The binder covers a surface of strands, helices and connecting loops on a YhzD-like protein from Salibacterium. It is an antibody Fv, with VH and VL each numbered sequentially from its own first residue. All structures and outcomes here are computed predictions, and none has been tested by experiment.

Target sequence: MNKYIYSYHIISTDEKSRFGVPASSQEEADAGIREAIADIEFTEPEDVQSITFDSVIKETDNYFECEGCT

Starting design: VH: QVQLVQSGAEVKKPGSSVKVSCKASGGTFIVPGISWVRQAPGQGLEWMGRIGFIRRKPNYAQKFQGRVTITADESTSTAYMELSSLRSEDTAVYYCASYPRYEDMYIKGDPIWGQGTMVTVSS VL: DIQMTQSPSSLSASVGDRVTITCRASQGIISSLAWYQQKPGKAPKLLIYDASSLQTGVPSRFSGSGSGTDFTFTISSLQPEDIATYYCQQDSSYPWTFGGGTKVEIK

The two are predicted to dock like this:
């Protein structure tokens, strides 16, 4: 799986940010991203606007062994 | 570091209500909202509901609809969970939890948990 | 609400054994599943998020797999400190729901 990163705008708070969802394809990520953002922002899907694909983090770019990073 | 600090343990009688607080403080990160989870002794985890600090529209699990009221005060960064018509089976540890808001929120990571509040319902 | 069916409810294994726990969702949740470890008197600790992603600081003997409705959590070599109750949780939609838990003991 890869992580697909999107930019978005929360209308009620005027906040802008980015969020990524893991998916097997960008099509799957596109289908799930609005609900995922609404979940982490404690809001409704309609409040999440201007969703734009930004980038993908491939599984092979994982840094999961960074426990001793200084 | 962001911390969630809950109010202290309570002993309540059946038929009464309890209100537990959860204050977010510390660190440079912002907590956008609070979820409430309880655990009866020897039992599993049970999600109760949630609320955001800005858009204060609560969402409740069906099991608690009508008995739970979740509120929030943005100015103090404090959420409250009130459970009414208490019964002995409501005896549980009540946790608050939230994901901190990072400058770049592209990772859905470990939530921050409060220390838990023991509520004992007995006659 | 999405029902999470977790099995087994308990298990007993020796140090070094491979432990497998399963979780089934009543409807598709893609990969929106987390695995938590809870020790008595403590808040749950996230081990795995997004079905298979290892949380920072979690030992590599823990892993998760699956998508859709069927998910598996594995401890590749059970250690004494892994005695705990493990829960799956779906975070695809509200209300979030937990599995019933799996108590892991050392025999």
């Amino acid at each position: 799986m890869n992580k697909y990163i999107y930019s978005y705008h929360i209308i009620s708070t005027d906040e802008k940010s980015r969020f990524g969802v893991p998916a097997s394809s960008q099509e799957e990520a596109d289908a799930g991203i609005r609900e995922a953002i609404a979940d982490i922002e404690f809001t409704e899907p309609e409040d999440v606007q201007s969703i734009t694909f930004d980038s993908v983090i491939k599984e092979t770019d994982n840094y999961f062994e960074c426990e001793g990073c200084t | 570091q962001v911390q969630l600090v809950q109010s202290g343990a309570e002993v309540k009688k059946p038929g009464s209500s309890v209100k537990v607080s959860c204050k977010a403080s510390g660190g440079t990160f912002i907590v956008p909202g609070i979820s409430w989870v309880r655990q009866a002794p020897g039992q599993g985890l049970e999600w109760m509901g949630r609320i955001g600090f800005i858009r204060r529209k609560p969402n409740y699990a069906q099991k608690f609809q009508g008995r739970v009221t979740i509120t929030a005060d943005e100015s103090t960064s404090t959420a409250y969970m009130e459970l009414s018509s208490l019964r002995s089976e409501d005896t549980a540890v009540y946790y608050c939890a939230s994901y901190p808001r990072y400058e770049d929120m592209y990772i859905k990571g470990d939530p921050i948990w409060g220390q838990g509040t023991m509520v004992t319902v007995s006659s | 609400d999405i029902q999470m069916t977790q099995s087994p409810s308990s298990l007993s294994a020796s140090v070094g054994d491979r432990v497998t726990i399963t979780c089934r969702a009543s409807q598709g949740i893609i990969s929106s599943l987390a695995w938590y470890q809870q020790k008595p008197g403590k808040a749950p600790k996230l081990l795995i998020y997004d079905a298979s992603s290892l949380q920072t600081g979690v030992p590599s003997r823990f892993s998760g797999s699956g998508s859709g409705t069927d998910f598996t959590f594995t401890i590749s070599s059970l250690q004494p400190e892994d005695i705990a109750t493990y829960y799956c949780q779906q975070d695809s939609s509200y209300p979030w729901t937990f599995g019933g838990g799996t108590k892991v003991e050392i025999k």

Each step makes one mutation in the working design, the best so far, and is compared against it. The starting design fills that role at first, although the model cannot place it reliably on the target.

Step 1 changes R to V at position 55 of VH, in CDR-H2. Modeling suggests that the binder loses affinity for the target. The mutation trades a long, positive side chain for a short, nonpolar one, but neither version has a dependable placement, so contacts cannot explain the loss. The starting design remains the working design.

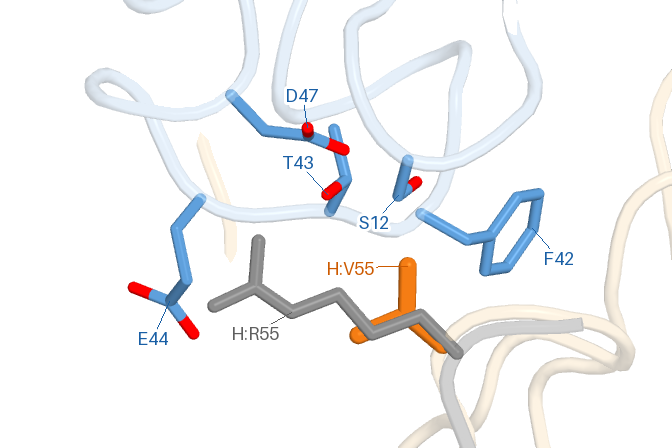
R to V at VH position 55 near target S12, F42, T43, E44 and D47, with the old side chain in gray, the new one in orange and target residues in blue. Dashes in these pictures mark polar contacts in a single prediction; the text goes by what most predictions agree on, which may be fewer bonds.

Step 2 changes S to A at position 31 of VL, in CDR-L1. The variant behaves in the model as a greatly improved binder. The complex now has a credible arrangement, with VL A31 resting against target P22. Removing the serine hydroxyl leaves a small, nonpolar side chain, plausibly a better neighbor for a proline ring. This becomes the working design.

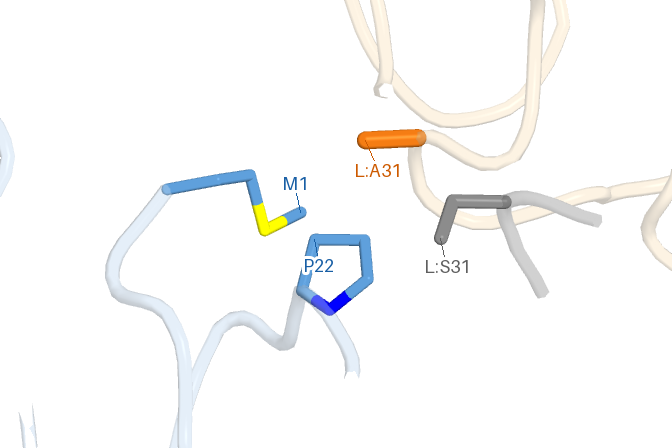
S to A at VL position 31, with target M1 and P22.

Step 3 changes S to Y at position 32 of VL, next door in CDR-L1. The binder is now expected to hold the target more tightly. The serine has no consistent partner, whereas the tyrosine reaches target V21 and probably extends the nonpolar contact along that strand. CDR-H2 gains contacts too: VH R50 hydrogen-bonds to the backbone of target T43, while VH R55 and K57 lie against target D47 and E44, respectively. The tyrosine is carried forward.

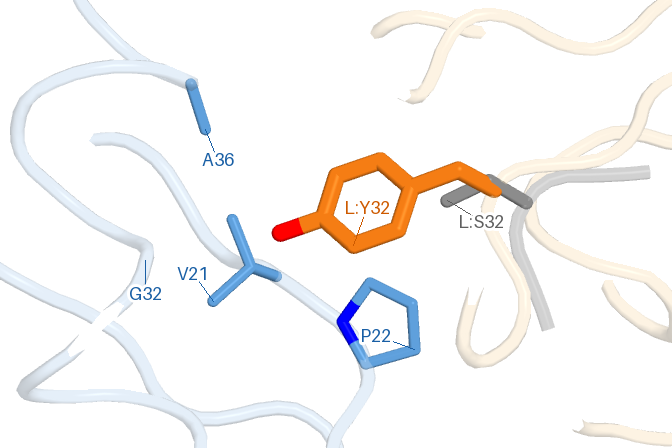
S to Y at VL position 32, with target V21, P22, G32 and A36.

Step 4 changes G to Y at position 33 of VH, in CDR-H1. Predicted engagement with the target fades sharply. The glycine just grazes target F42, and with tyrosine in its place the model can no longer settle on a binding arrangement. A likely reading is that the absence of a side chain here leaves room for the target's phenylalanine. The glycine stays.

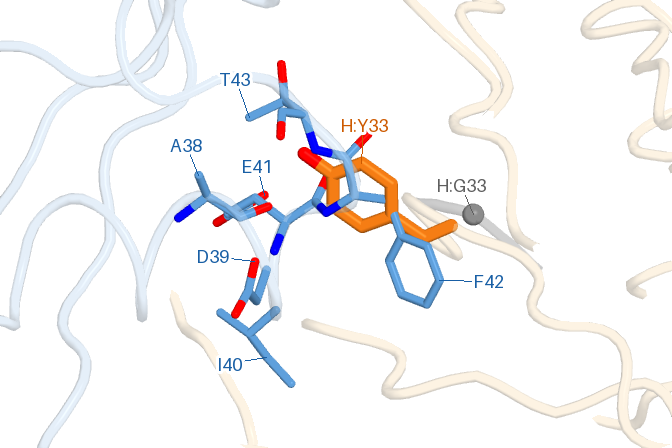
G to Y at VH position 33, with the variant laid onto the earlier design's pose beside target A38, D39, I40, E41, F42 and T43.

Step 5 again changes R to V at position 55 of VH, now with both CDR-L1 mutations present. The computed association is favored over that of the working design. The arginine lies against target D47 and forms a salt bridge with it, while the valine only brushes target S12, F42, T43, E44 and D47. Meanwhile VH K57 gains a salt bridge with target E44, which may more than repay the lost one. The valine is kept, and the contrast with step 1 shows that a mutation's outcome can depend on the design that receives it.

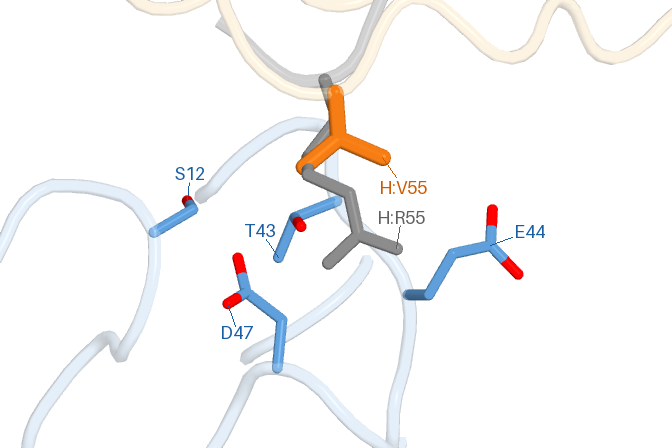
R to V at VH position 55, with target S12, T43, E44 and D47.

Step 6 changes G to I at position 52 of VH, in CDR-H2. In the model, the binder loses much of its affinity. This glycine also sits at the edge of contact with target F42, and the isoleucine variant has no reliable placement. A branched side chain may crowd the phenylalanine or distort a loop that relies on glycine's flexibility. The mutation is dropped.

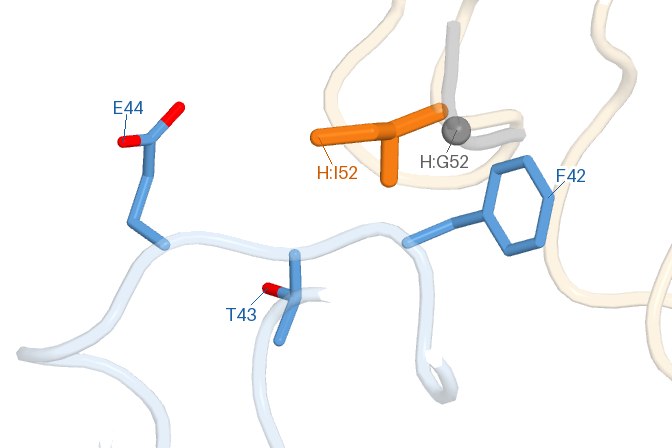
G to I at VH position 52, with target F42, T43 and E44.

Step 7 changes I to K at position 34 of VH, in CDR-H1. The variant is predicted to be a severely compromised binder. The isoleucine lightly touches target F42, the lysine finds no lasting partner, and the binder shifts on the target. VH R50 loses its hydrogen bond to the target T43 backbone, and VH I54 and K57 lose their close contacts with target S12 and E44. This position usually faces the antibody core, so a charge here probably unsettles the surrounding loops. The isoleucine is retained.

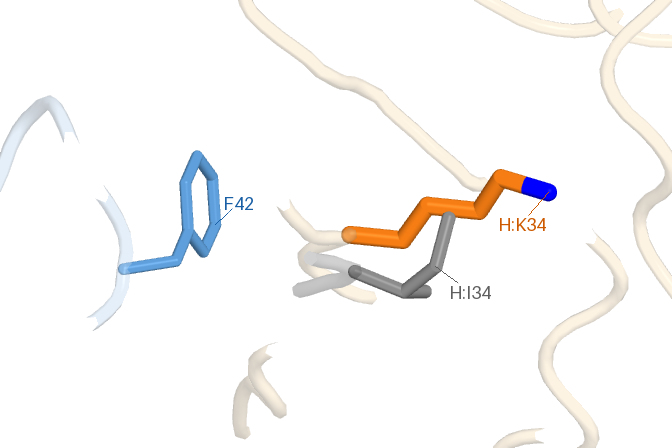
I to K at VH position 34, with target F42.

Step 8 changes W to Y at position 96 of VL, in CDR-L3. With this mutation, the binder should bind more tightly, according to the model. Both rings lie against target D39, but the tyrosine also hydrogen-bonds to it. VH R50 gains a salt bridge with the same aspartate, while VL Y94 loses its contact there. Giving the carboxylate polar partners plausibly offsets the cost of taking it out of water. The variant becomes the working design.

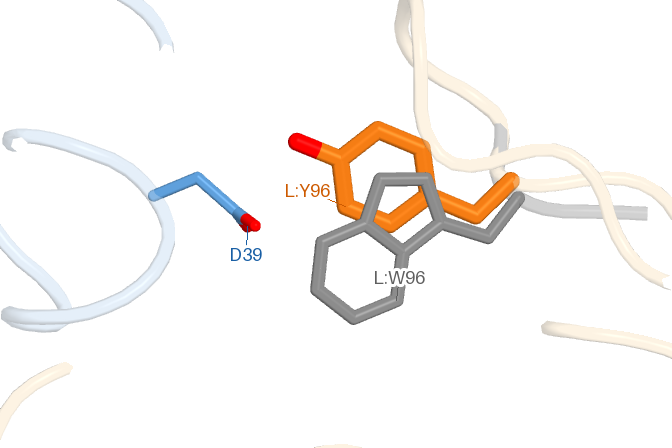
W to Y at VL position 96, with target D39.

Step 9 changes M to P at position 105 of VH, in CDR-H3. Modeled engagement with the target remains about steady. The methionine's backbone hydrogen bond to target S17 gives way to proline contacts with target I5 and R18. VH K108 also gains a salt bridge with target D39 and a contact with target I40. The losses and gains appear to balance, and the working design keeps its methionine.

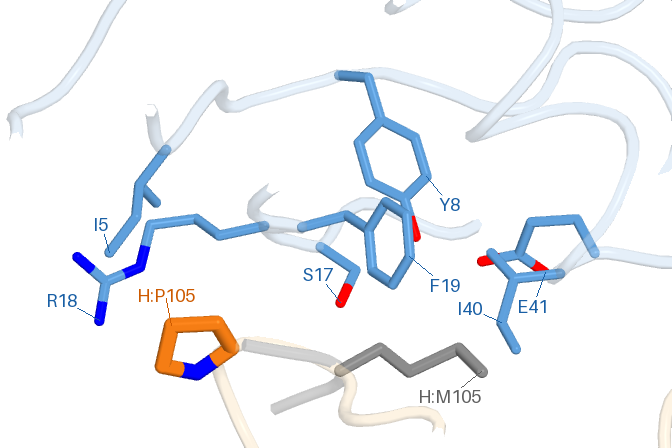
M to P at VH position 105, with target I5, Y8, S17, R18, F19, I40 and E41.

Step 10 changes Y to K at position 32 of VL. The predicted association is strongly disfavored relative to the working design. The tyrosine covers target V21 and P22, whereas the lysine only skims target P22 and A36. A flexible, charged side chain is probably a poor replacement for a flat ring on this nonpolar patch. The tyrosine stays.

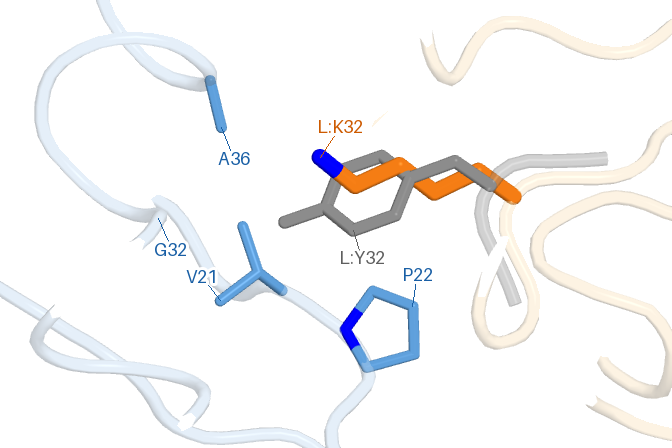
Y to K at VL position 32, with target V21, P22, G32 and A36.

Step 11 changes Y to W at position 32 of VL. The model suggests that affinity drops. The tryptophan keeps the contact with target P22 but leans on target A36 instead of V21. VH R101 gains a salt bridge with target E15 and a contact with target E41, without making up the difference. The shape of the ring seems to matter as well as its aromatic character, and the mutation is set aside.

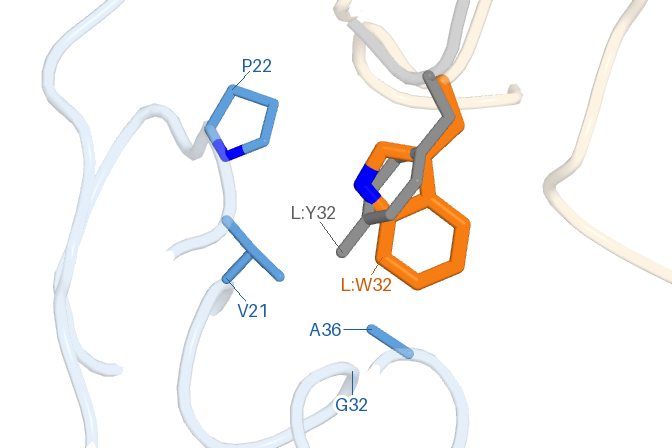
Y to W at VL position 32, with target V21, P22, G32 and A36.

Step 12 changes R to W at position 50 of VH, in CDR-H2. The variant behaves as a far weaker binder in the prediction. The arginine forms a salt bridge with target D39, hydrogen-bonds to that residue's backbone and lies against target F42. The tryptophan contacts target F42 and T43 but supplies neither polar interaction, which suggests that extra bulk cannot replace the pairing with the aspartate. The arginine is retained.

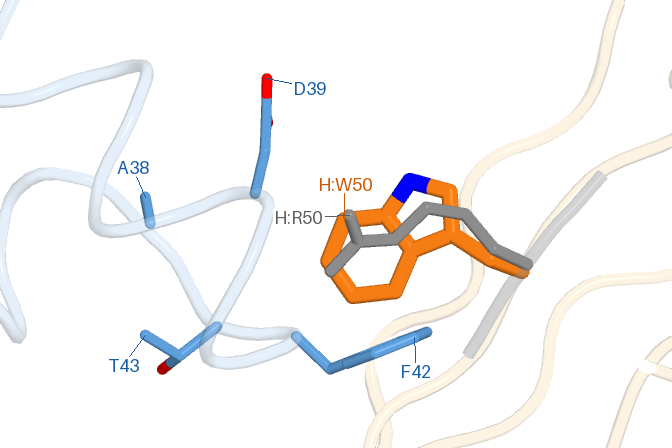
R to W at VH position 50, with target A38, D39, F42 and T43.

Step 13 changes M to Y at position 105 of VH. This binder is expected to bind about as tightly as the working design. The tyrosine rests on target R18, while the backbone hydrogen bond to target S17 and the salt bridge between VH D104 and target R18 both disappear. Since proline also does about as well as methionine, the position appears tolerant of very different shapes. The working design is unchanged.

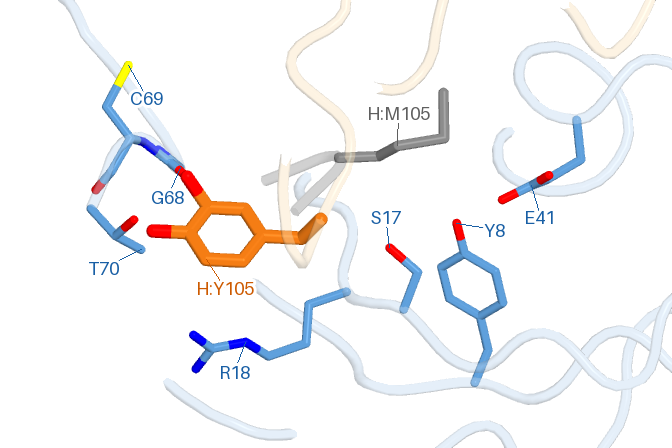
M to Y at VH position 105, with target Y8, S17, R18, E41, G68, C69 and T70.

Step 14 changes A to I at position 31 of VL. Computed engagement with the target falls away steeply. The alanine fits against target P22, but with isoleucine the model finds no trustworthy placement. Alanine thus outperforms both the polar serine and the larger isoleucine, pointing to a tight space that suits a small, nonpolar group. The alanine stays.

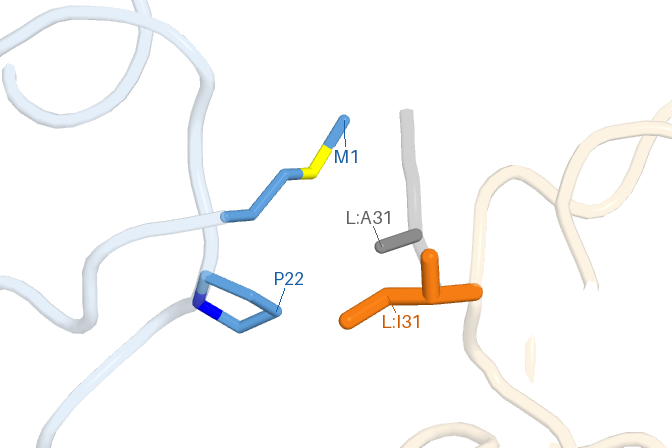
A to I at VL position 31, with target M1 and P22.

Step 15 changes Y to N at position 32 of VL. The modeled association is less favorable than the working design's. The asparagine leaves target V21 and only grazes target P22, and is probably too short and polar to cover them. Elsewhere, VH R50 loses its salt bridge and backbone hydrogen bond with target D39, and VL Y96 no longer rests against that residue. New hydrogen bonds from VH R50 and VL Y94 to the target backbone at F42 and D39, respectively, do not compensate, nor does a salt bridge between VH R101 and target E15. The tyrosine is kept.

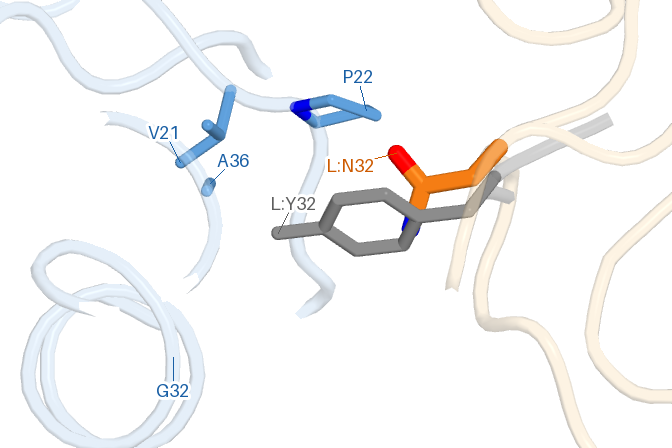
Y to N at VL position 32, with target V21, P22, G32 and A36.

Step 16 changes S to R at position 98 of VH, at the base of CDR-H3. Modeling indicates a large loss of affinity. The serine is just within reach of target F42, while the arginine makes no persistent contact and the binder moves. VH K57 and Y99 lose their close contacts with target E44 and I40, and the salt bridge from VH D104 to target R18 breaks. There may be too little room here for a long, charged side chain. The mutation is discarded.

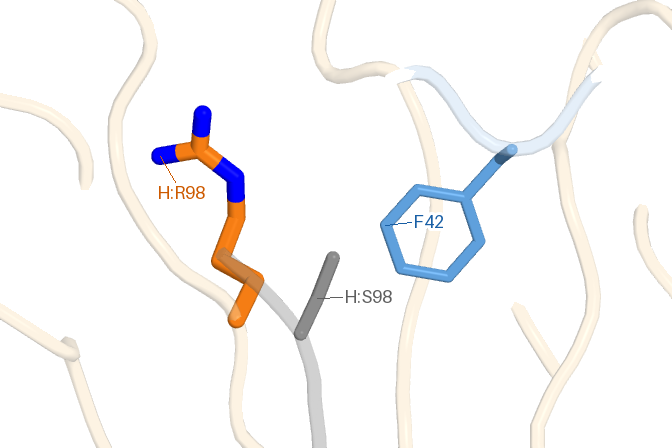
S to R at VH position 98, with target F42.

Step 17 changes Y to S at position 96 of VL. The variant is predicted to be a poorer binder. The tyrosine both touches and hydrogen-bonds to target D39, whereas the serine has no stable target contact. VL Y94 regains its contact with target D39, VL S67 meets target M1, and VH R101 pairs with target E15, but these do not cover the loss. A hydroxyl seems useful here only on a side chain long enough to deliver it. The tyrosine remains.

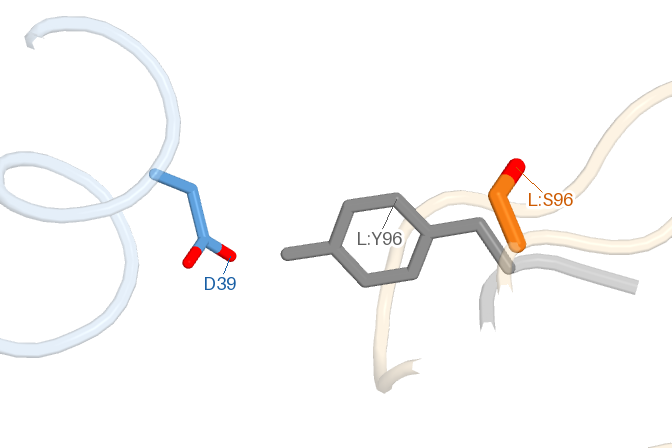
Y to S at VL position 96, with target D39.

Step 18 changes D to P at position 104 of VH, in CDR-H3. The binder is expected to hold the target about as tightly as before. The aspartate's salt bridge with target R18 is replaced by glancing contacts with target S17, R18 and T70. As in step 13, losing this bridge carries no clear cost, so it probably contributes little. The working design keeps the aspartate.

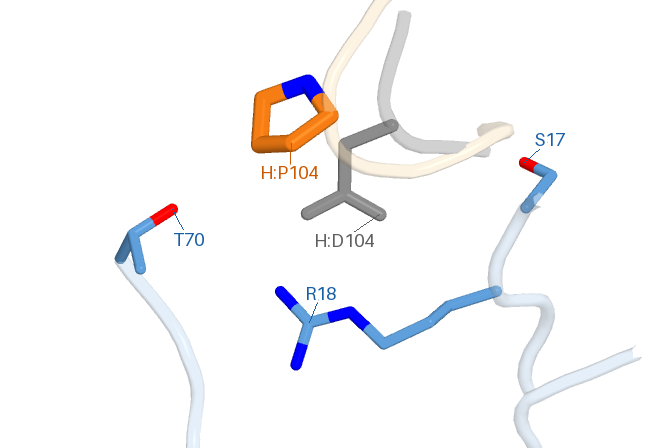
D to P at VH position 104, with target S17, R18 and T70.

The best design overall is the one from step 8, carrying V55 in VH and A31, Y32 and Y96 in VL. It is predicted to bind far better than the start, and the model is confident in its interface.

Final design: VH: QVQLVQSGAEVKKPGSSVKVSCKASGGTFIVPGISWVRQAPGQGLEWMGRIGFIVRKPNYAQKFQGRVTITADESTSTAYMELSSLRSEDTAVYYCASYPRYEDMYIKGDPIWGQGTMVTVSS VL: DIQMTQSPSSLSASVGDRVTITCRASQGIIAYLAWYQQKPGKAPKLLIYDASSLQTGVPSRFSGSGSGTDFTFTISSLQPEDIATYYCQQDSSYPYTFGGGTKVEIK

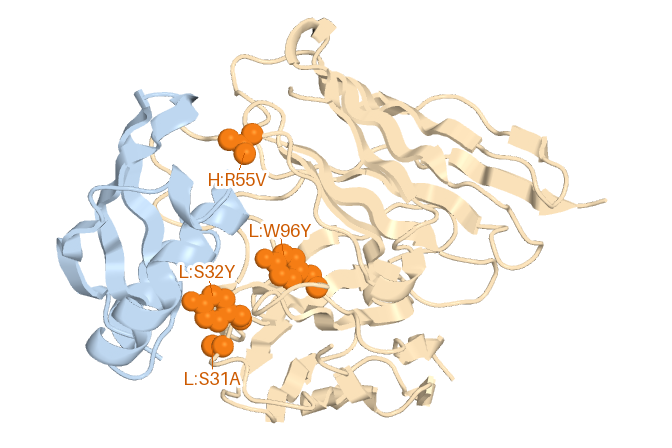
The whole final complex, with the target in pale blue, the binder in pale orange and the side chains that differ from the start as orange spheres.

Against this target, the predictions favor a close nonpolar fit over target V21 and P22. VL position 31 does best with a small alanine. VL position 32 does best with tyrosine, the only residue tried there that rests on both, while serine, asparagine, tryptophan and especially lysine fare worse.

At target D39, the predictions favor polar partners with enough reach: arginine at VH position 50 for the salt bridge, and tyrosine at VL position 96 for the hydrogen bond. Tryptophan is disfavored at both. Around target F42, they favor keeping VH G33, G52 and S98 small and VH I34 nonpolar, since added bulk or charge at these lightly touching positions brings large predicted losses. Once the CDR-L1 mutations are in place, valine is preferred to arginine at VH position 55, with VH K57 pairing with target E44.

The modeled interface also includes VH Y106 hydrogen-bonding backbone to backbone with target R18 and G20, VH Y99 against target I40, and salt bridges from VH R101 to target E41 and VL D50 to target K3. These binder positions are not varied, so their importance is untested, as is any cost of placing the negative VL D91 near target D39. VH positions 104 and 105 accept the substitutions tried with little predicted change. The predictions favor preserving the fit at target V21 and P22, the polar partners of target D39 and the room around target F42.